Designing a nanobody against arsenate reductase

The target is arsenate reductase (glutaredoxin) from Bacteroidota: MMIQILHNNRCSKSRCALQYLENEHIAHQVIPYLENPLNKEELRELINKLGITPEALVRKNEAVYKEHYQDKTFSDEEWISILTENPILIERPIVIKGNKAVIGRPLETVVELLKA

The starting nanobody, numbered sequentially along its chain, is: EVQLQASGGGLVQAGGSLRLSCAASRSISRSYYMGWYRQAPGKQRELVASISGGGTTNYPDSVKGRFAISRDNAENTVYLQMNSLKPEDTAVYYCNTFRLFEPAFWGQGTQVTVSS

The predicted pose of the binder on its target:
């Protein structure tokens, strides 16, 4: 019913997902998570809705990952702390529908979520 | 439970301006977003503007540059300044407040009518 999108305006995939929602006239709420970061409890709930590990949410091409976290092993709770402290590491866009969420890469994942 | 009171609608000529306000019945924490939406007859409700507790704003392309949302946390009030109004902006305007993963609280609507 209610749709929320974690959005980064500097990211083309994130803009693509947002434009899809707008073009289809799908009511949604935009979450600018870089400027207003998720706390740990919110991130845990997001990961649960995604159905993935915290590590799977990590953008490994970011400088902060390569400088500080590459080639190291962390527990799920440690990854949650890292992602909370470094929101740029969170993969985007993320579209949330009720108890489910998807990473909108490719856009078809968003289309399939919205059909379910 | 939060009650929201929207006001400021009315009739205005194209090119004119209106300022909407929406007062919350109690303090809204910084974890809550506030937003303005509109619904024209026969159309779905669409986002017009949102603002985070920290002041981060978001607008769809249809109103960007013409509309400005602001929030006064001390007065628990959100405002929508609407400039360069067009007949296409005619709708019932609703305010809401929400946080990630939770259903929004909605105010009653206020009618905005823009004559050509």
């Amino acid at each position: 019913m209610m749709i929320q999108i974690l959005h980064n305006n500097r990211c083309s995939k994130s803009r693509c997902a947002l434009q899809y929602l707008e073009n289809e006239h799908i009511a949604h709420q935009v979450i600018p998570y870089l400027e207003n970061p998720l706390n740990k409890e919110e991130l845990r709930e997001l990961i649960n809705k995604l159905g993935i590990t915290p590590e799977a949410l990590v953008r490994k091409n970011e400088a902060v990952y390569k400088e500080h976290y590459q080639d190291k092993t962390f527990s799920d709770e440690e990854w949650i702390s890292i992602l909370t402290e470094n929101p740029i590491l969170i993969e985007r866009p993320i579209v949330i529908k009720g108890n489910k969420a998807v990473i909108g890469r490719p856009l078809e994942t968003v289309v399939e979520l919205l059909k379910a | 439970e939060v009650q929201l009171q929207a006001s400021g609608g009315g009739l205005v000529q194209a090119g004119g301006s209106l300022r909407l306000s929406c007062a919350a019945s109690r303090s809204i924490s910084r974890s809550y977003y506030m937003g303005w939406y509109r619904q024209a007859p026969g159309k779905q409700r669409e986002l017009v503007a949102s603002i985070s507790g920290g002041g981060t704003t978001n607008y769809p392309d249809s109103v960007k540059g013409r509309f400005a949302i602001s929030r006064d946390n001390a007065e628990n009030t959100v405002y929508l300044q609407m400039n360069s109004l067009k007949p296409e902006d005619t709708a019932v305007y609703y305010c809401n407040t929400f946080r990630l993963f939770e259903p929004a609280f909605w105010g009653q609507g206020t009618q905005v009518t823009v004559s050509s």

All structures and binding effects here are predicted by computation, not measured in a laboratory.

Problem. Binder E102, in CDR3, only grazes target M2 and Q4. What happens to binding when the binder carries E102S?

Solution. Binding probably stays level. S102 forms a backbone hydrogen bond to target Q4, with no evident benefit, and the glutamate side chain seems to contribute little. The starting design remains the baseline, the best design so far, on which each variant is built.

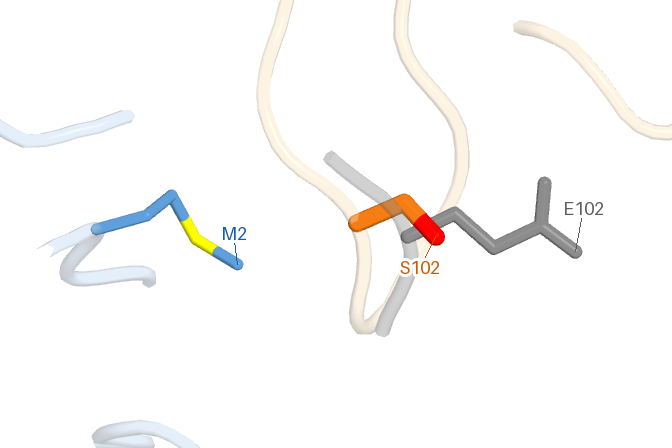
E102S near target M2, with the old side chain in gray, the new one in orange and target residues in blue. The close-ups each come from a single predicted structure, whose polar contacts are dashed; the text counts only contacts that most of the models share.

Problem. Binder F101, in CDR3, hydrogen-bonds through its backbone to target Q4 and packs against helix residues E42, E45, L46 and K49 and strand residue I96. Imagine a variant that differs only by F101P. How would its affinity compare?

Solution. Predicted affinity is far lower, and no reliable bound arrangement emerges. Proline probably cannot fill the space between helix and strand, and it constrains the backbone and lacks an amide hydrogen to donate. F101 stays.

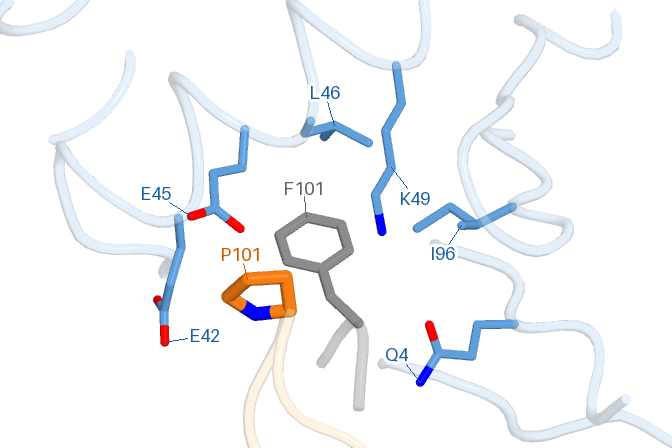
F101P with target Q4, E42, E45, L46, K49 and I96.

Problem. Binder S50, in CDR2, has no consistent contact with the target. Is binding preserved in the S50A variant?

Solution. Yes, predicted binding is essentially preserved. A50 makes no consistent contact either, suggesting that the hydroxyl is dispensable when the side chain stays small. The baseline keeps serine.

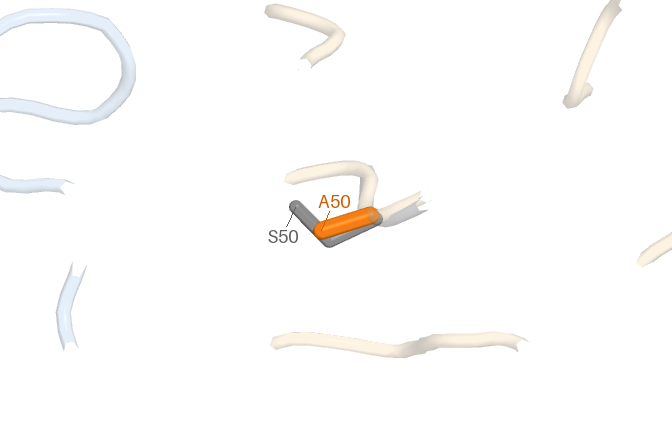
S50A, with the old binder overlaid on the new pose and no target residue near enough to draw.

Problem. In CDR3, binder R99 brushes target Q4, while F101 bonds to Q4 and lies against the target helix and I96. After the mutations R99I and F101I, does binding go down?

Solution. Yes, predicted binding falls sharply, and the binder cannot be placed with confidence. Isoleucine branches close to the backbone and may fit poorly at 101, or losing arginine may disturb the loop. The two effects cannot be separated, and neither mutation is kept.

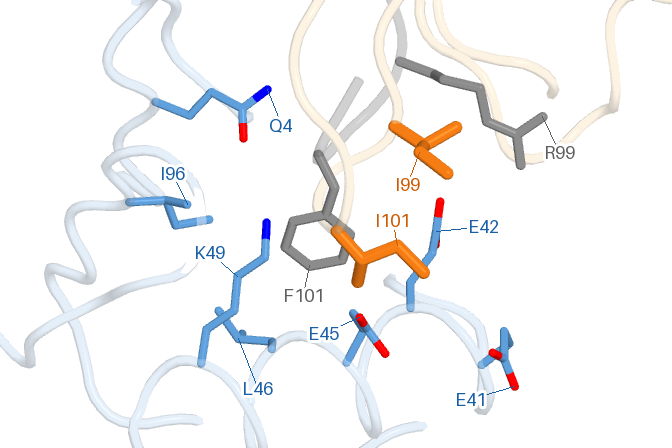
R99I and F101I with target Q4, E42, E45, L46, K49 and I96.

Problem. Binder N58, in CDR2, makes no lasting contact with the target. What happens to binding with N58T?

Solution. Binding probably improves. T58 has no lasting contact either, so the contacts do not explain the gain. Threonine favors extended backbones and might steady this part of the nanobody. N58T joins the baseline.

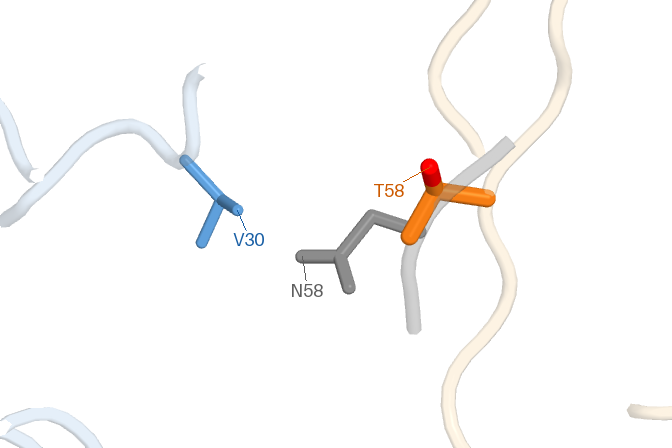
N58T near target V30.

Problem. Binder I28, in CDR1, has no stable target contact, and A104, in CDR3, lightly touches target Q29. Imagine a variant with both I28L and A104P. How would its affinity compare with the baseline's?

Solution. Predicted affinity is much higher. L28 still has no stable contact, but P104 packs against target M2. Binder framework residue Y37 gains a hydrogen bond to the backbone of target H28, while binder T56 and T58 settle against target P32 and V30, respectively. Proline may stiffen CDR3 and help seat the binder along the target's H28 to I31 strand, although neither mutation can be credited alone. Both are carried forward.

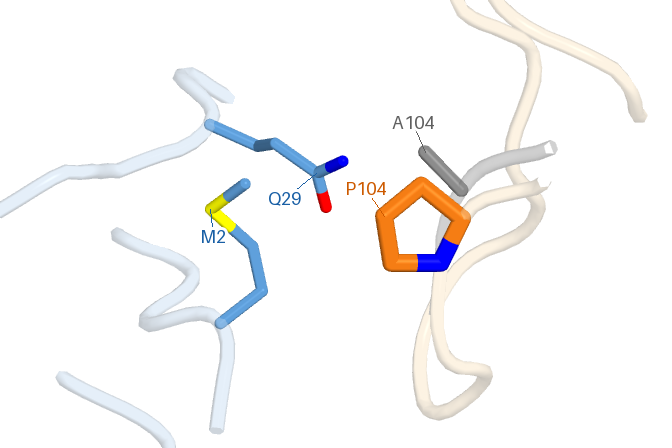
A104P with target M2 and Q29.

Problem. Binder L100, in CDR3, nestles against target I31, L38 and E42. Is binding preserved in the L100F variant?

Solution. No, predicted binding is greatly reduced. F100 touches the same residues, but the binder loses the Y37 bond to target H28 and the packing of T56 and T58 on target P32 and V30. The larger, rigid ring probably nudges the binder off the strand. Leucine stays.

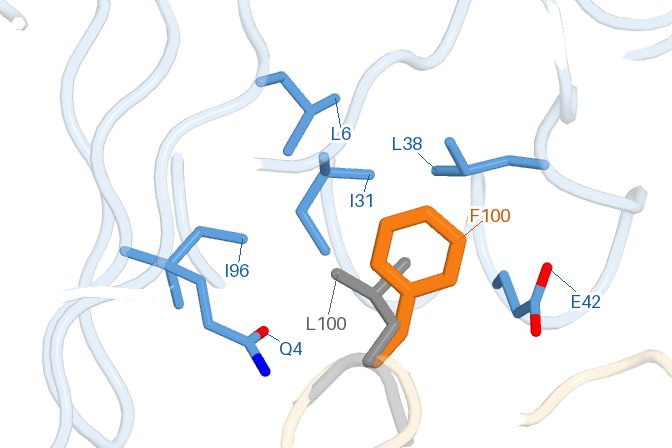
L100F with target Q4, L6, I31, L38, E42 and I96.

Problem. In the current baseline, binder S50 just reaches target V30. After the S50V mutation, does binding go down?

Solution. Yes, it is predicted to drop steeply. V50 has no consistent target contact, and binder Y37, T58 and W106 lose their contacts with target H28, V30 and M2, respectively. Since alanine is tolerated in the starting design, the likely trouble is valine's branched bulk rather than the missing hydroxyl. S50 is retained.

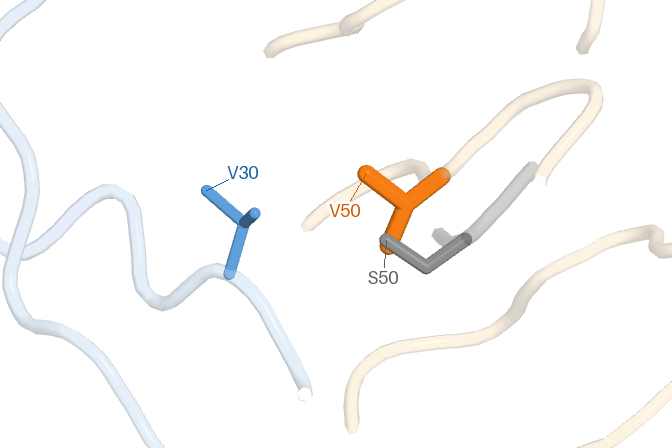
S50V near target V30.

Problem. Binder S52, in CDR2, rests against target loop residue N36. What happens to binding with S52R?

Solution. Binding probably deteriorates a great deal. R52 still touches N36, and adds a hydrogen bond to the backbone of target P37 and a salt bridge with target E42. Binder Y33 and T56 form new bonds to target N36, as does binder Q44 to target H25. However, binder Y37 loses target H28, T56 loses target P32, and Y33 gives up its original bond to N36. The long arginine seems to shift the binder, and the new polar contacts apparently do not repay the cost. The baseline is unchanged.

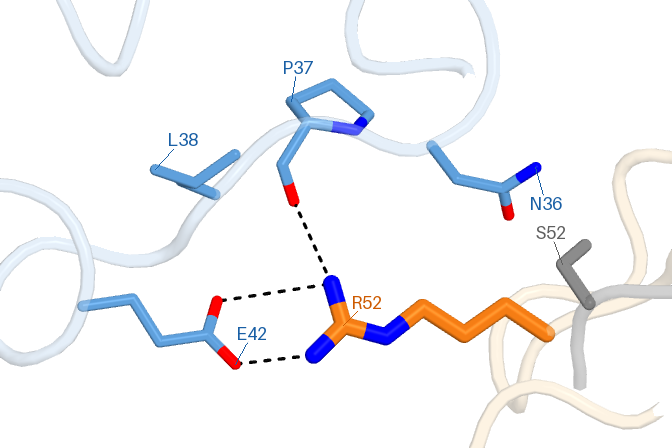
S52R with target N36, P37, L38 and E42.

Problem. Binder P103, in CDR3, has no regular contact with the target. Imagine a variant that differs from the baseline only by P103E. How would its affinity compare?

Solution. Predicted affinity is higher. E103 packs against target M1 and hydrogen-bonds to the backbone of M2. A longer, more flexible polar residue probably reaches the target's N-terminus in a way that proline cannot. P103E enters the baseline.

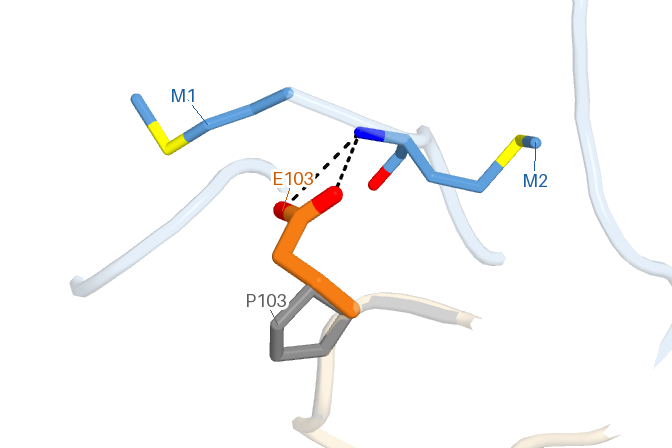
P103E with target M1 and M2.

Problem. Binder F98, in CDR3, lies against target strand residues Q29 and I31. Is binding preserved in the F98Y variant?

Solution. No, predicted binding is reduced. Y98 keeps the contact with Q29 but loses I31. The added hydroxyl may be awkward to bury, turning the ring away from its hydrophobic partner. Phenylalanine stays.

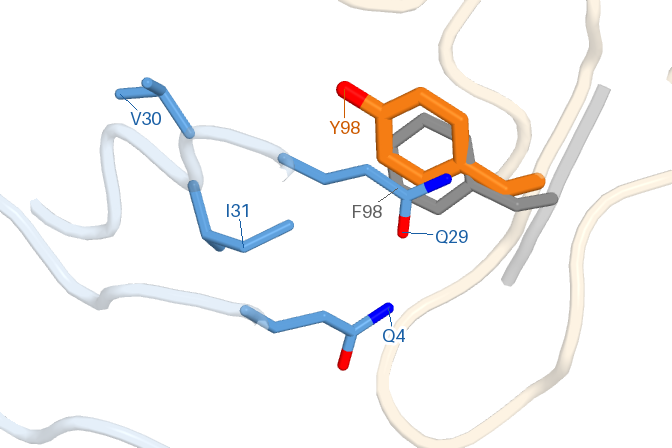
F98Y with target Q4, Q29, V30 and I31.

Problem. Binder P104 sits against target M2. After the P104N mutation, does binding go down?

Solution. Yes, it is predicted to go down. N104 hydrogen-bonds to target Q29 instead, while binder R99 loses its backbone bond to target Q4 and binder E103 loses its bond to the M2 backbone. Proline probably holds CDR3 in a shape that lines up these neighbors, and it is retained.

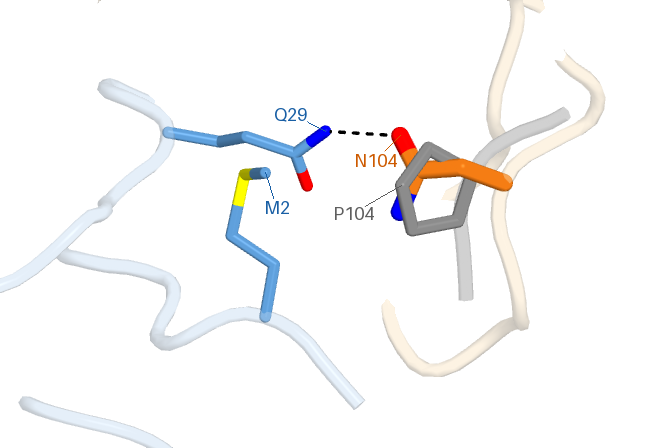
P104N with target M2 and Q29.

Problem. Binder T56, in CDR2, packs against target P32 and E35, while binder E103 touches target M1 and bonds to the M2 backbone. What happens to binding with T56G and E103P together?

Solution. Binding probably deteriorates severely. G56 only skims target N36, and P103 touches M2 without the hydrogen bond. Binder Y33, Q44 and E102 gain contacts with target N36, H25 and Q4, respectively, but binder Y37, T58 and W106 lose theirs with target H28, V30 and M2. E103P undoes an earlier gain, and glycine removes a packing side chain, so both may contribute, in unknown shares. Neither is kept.

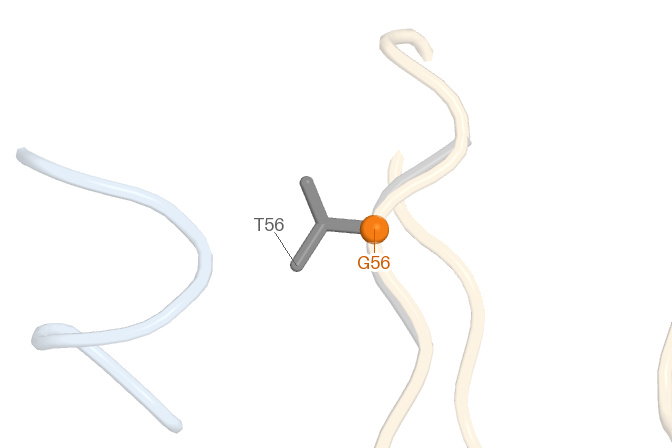
T56G, with the old binder overlaid on the new pose and no target residue close enough to show.

Problem. In the baseline, binder F98 covers target Q29 and I31. Imagine a variant whose only difference is F98N. How would its affinity compare?

Solution. Predicted affinity is lower. N98 hydrogen-bonds to Q29 but no longer packs against I31, and neighboring binder R99 loses its backbone bond to target Q4. Tyrosine also gives up I31, which suggests that nonpolar contact there is worth more than an added polar group. F98 remains.

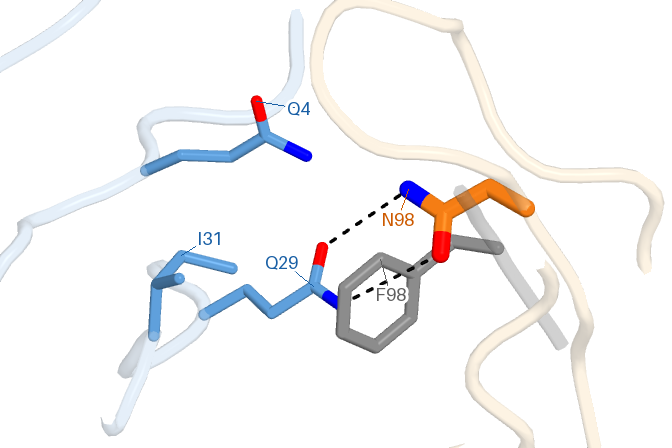
F98N with target Q4, Q29 and I31.

Problem. Binder Y33, in CDR1, now leans on target I31 and P32. Is binding preserved in the Y33K variant?

Solution. No, it is predicted to be much weaker. K33 trades that packing for a salt bridge with target E42. Binder T58 gains a bond to target N36 and binder E103 packs against target M2, but Y37 loses target H28 and T56 loses target P32 and E35. As with S52R, reaching for E42 seems to unseat the binder, and lysine is probably a poor substitute for a ring on this nonpolar patch. Y33 stays.

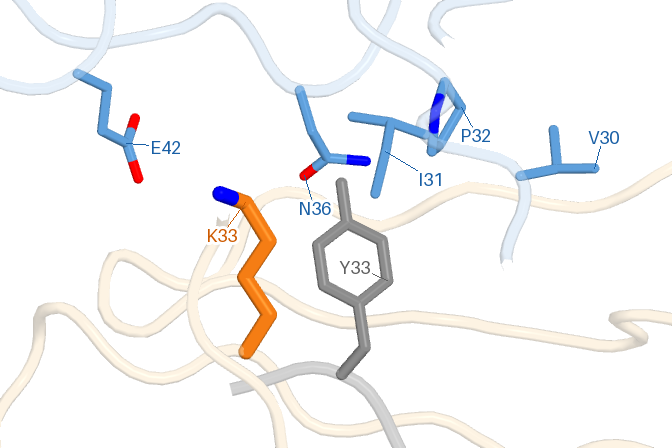
Y33K with target V30, I31, P32, N36 and E42.

Problem. Binder F101 still bonds to target Q4 and packs against target E42, E45, L46, K49 and I96. After the F101L mutation, does binding go down?

Solution. No, it is expected to stay level. L101 keeps the backbone bond and all the packing except that with L46. The site apparently accepts a sizable hydrophobic side chain without requiring an aromatic ring. With no clear gain, the baseline keeps F101.

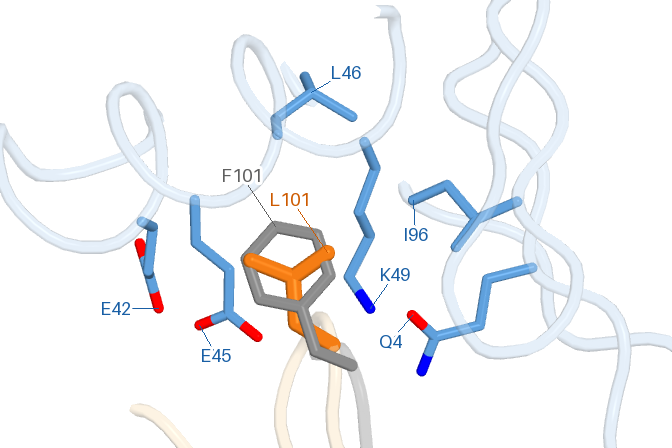
F101L with target Q4, E42, E45, L46, K49 and I96.

The best design overall carries I28L, N58T, P103E and A104P. It has a confidently modelled interface and is predicted to bind far better than the starting nanobody.

Its sequence is: EVQLQASGGGLVQAGGSLRLSCAASRSLSRSYYMGWYRQAPGKQRELVASISGGGTTTYPDSVKGRFAISRDNAENTVYLQMNSLKPEDTAVYYCNTFRLFEEPFWGQGTQVTVSS

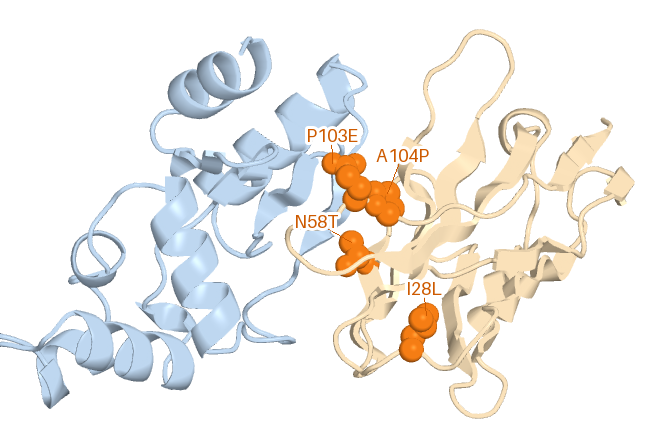
The final complex, with the target in pale blue, the binder in pale orange and the side chains that differ from the start as orange spheres.

Against this target, the predictions favor a CDR3 with well-fitted hydrophobic side chains: phenylalanine at 98 against target Q29 and I31, leucine at 100 against target I31, L38 and E42, and phenylalanine or leucine at 101 between the target helix and I96. They also favor glutamate at 103 and proline at 104 beside the target's N-terminus, with the backbones of binder 99 and 101 bonded to target Q4.

Along target H28 to N36, the favored binder has tyrosine at 33, threonines at 56 and 58, and small residues at 50 and 52. The bond from binder Y37 to the target H28 backbone appears to mark a good fit, since it disappears in every later variant with a large predicted loss.

The predictions disfavor proline at 101, a ring at 100, valine at 50, polar groups at 98 and asparagine at 104. They also disfavor long, positively charged residues at 33 or 52, whose salt bridges with target E42 come at the expense of contacts elsewhere.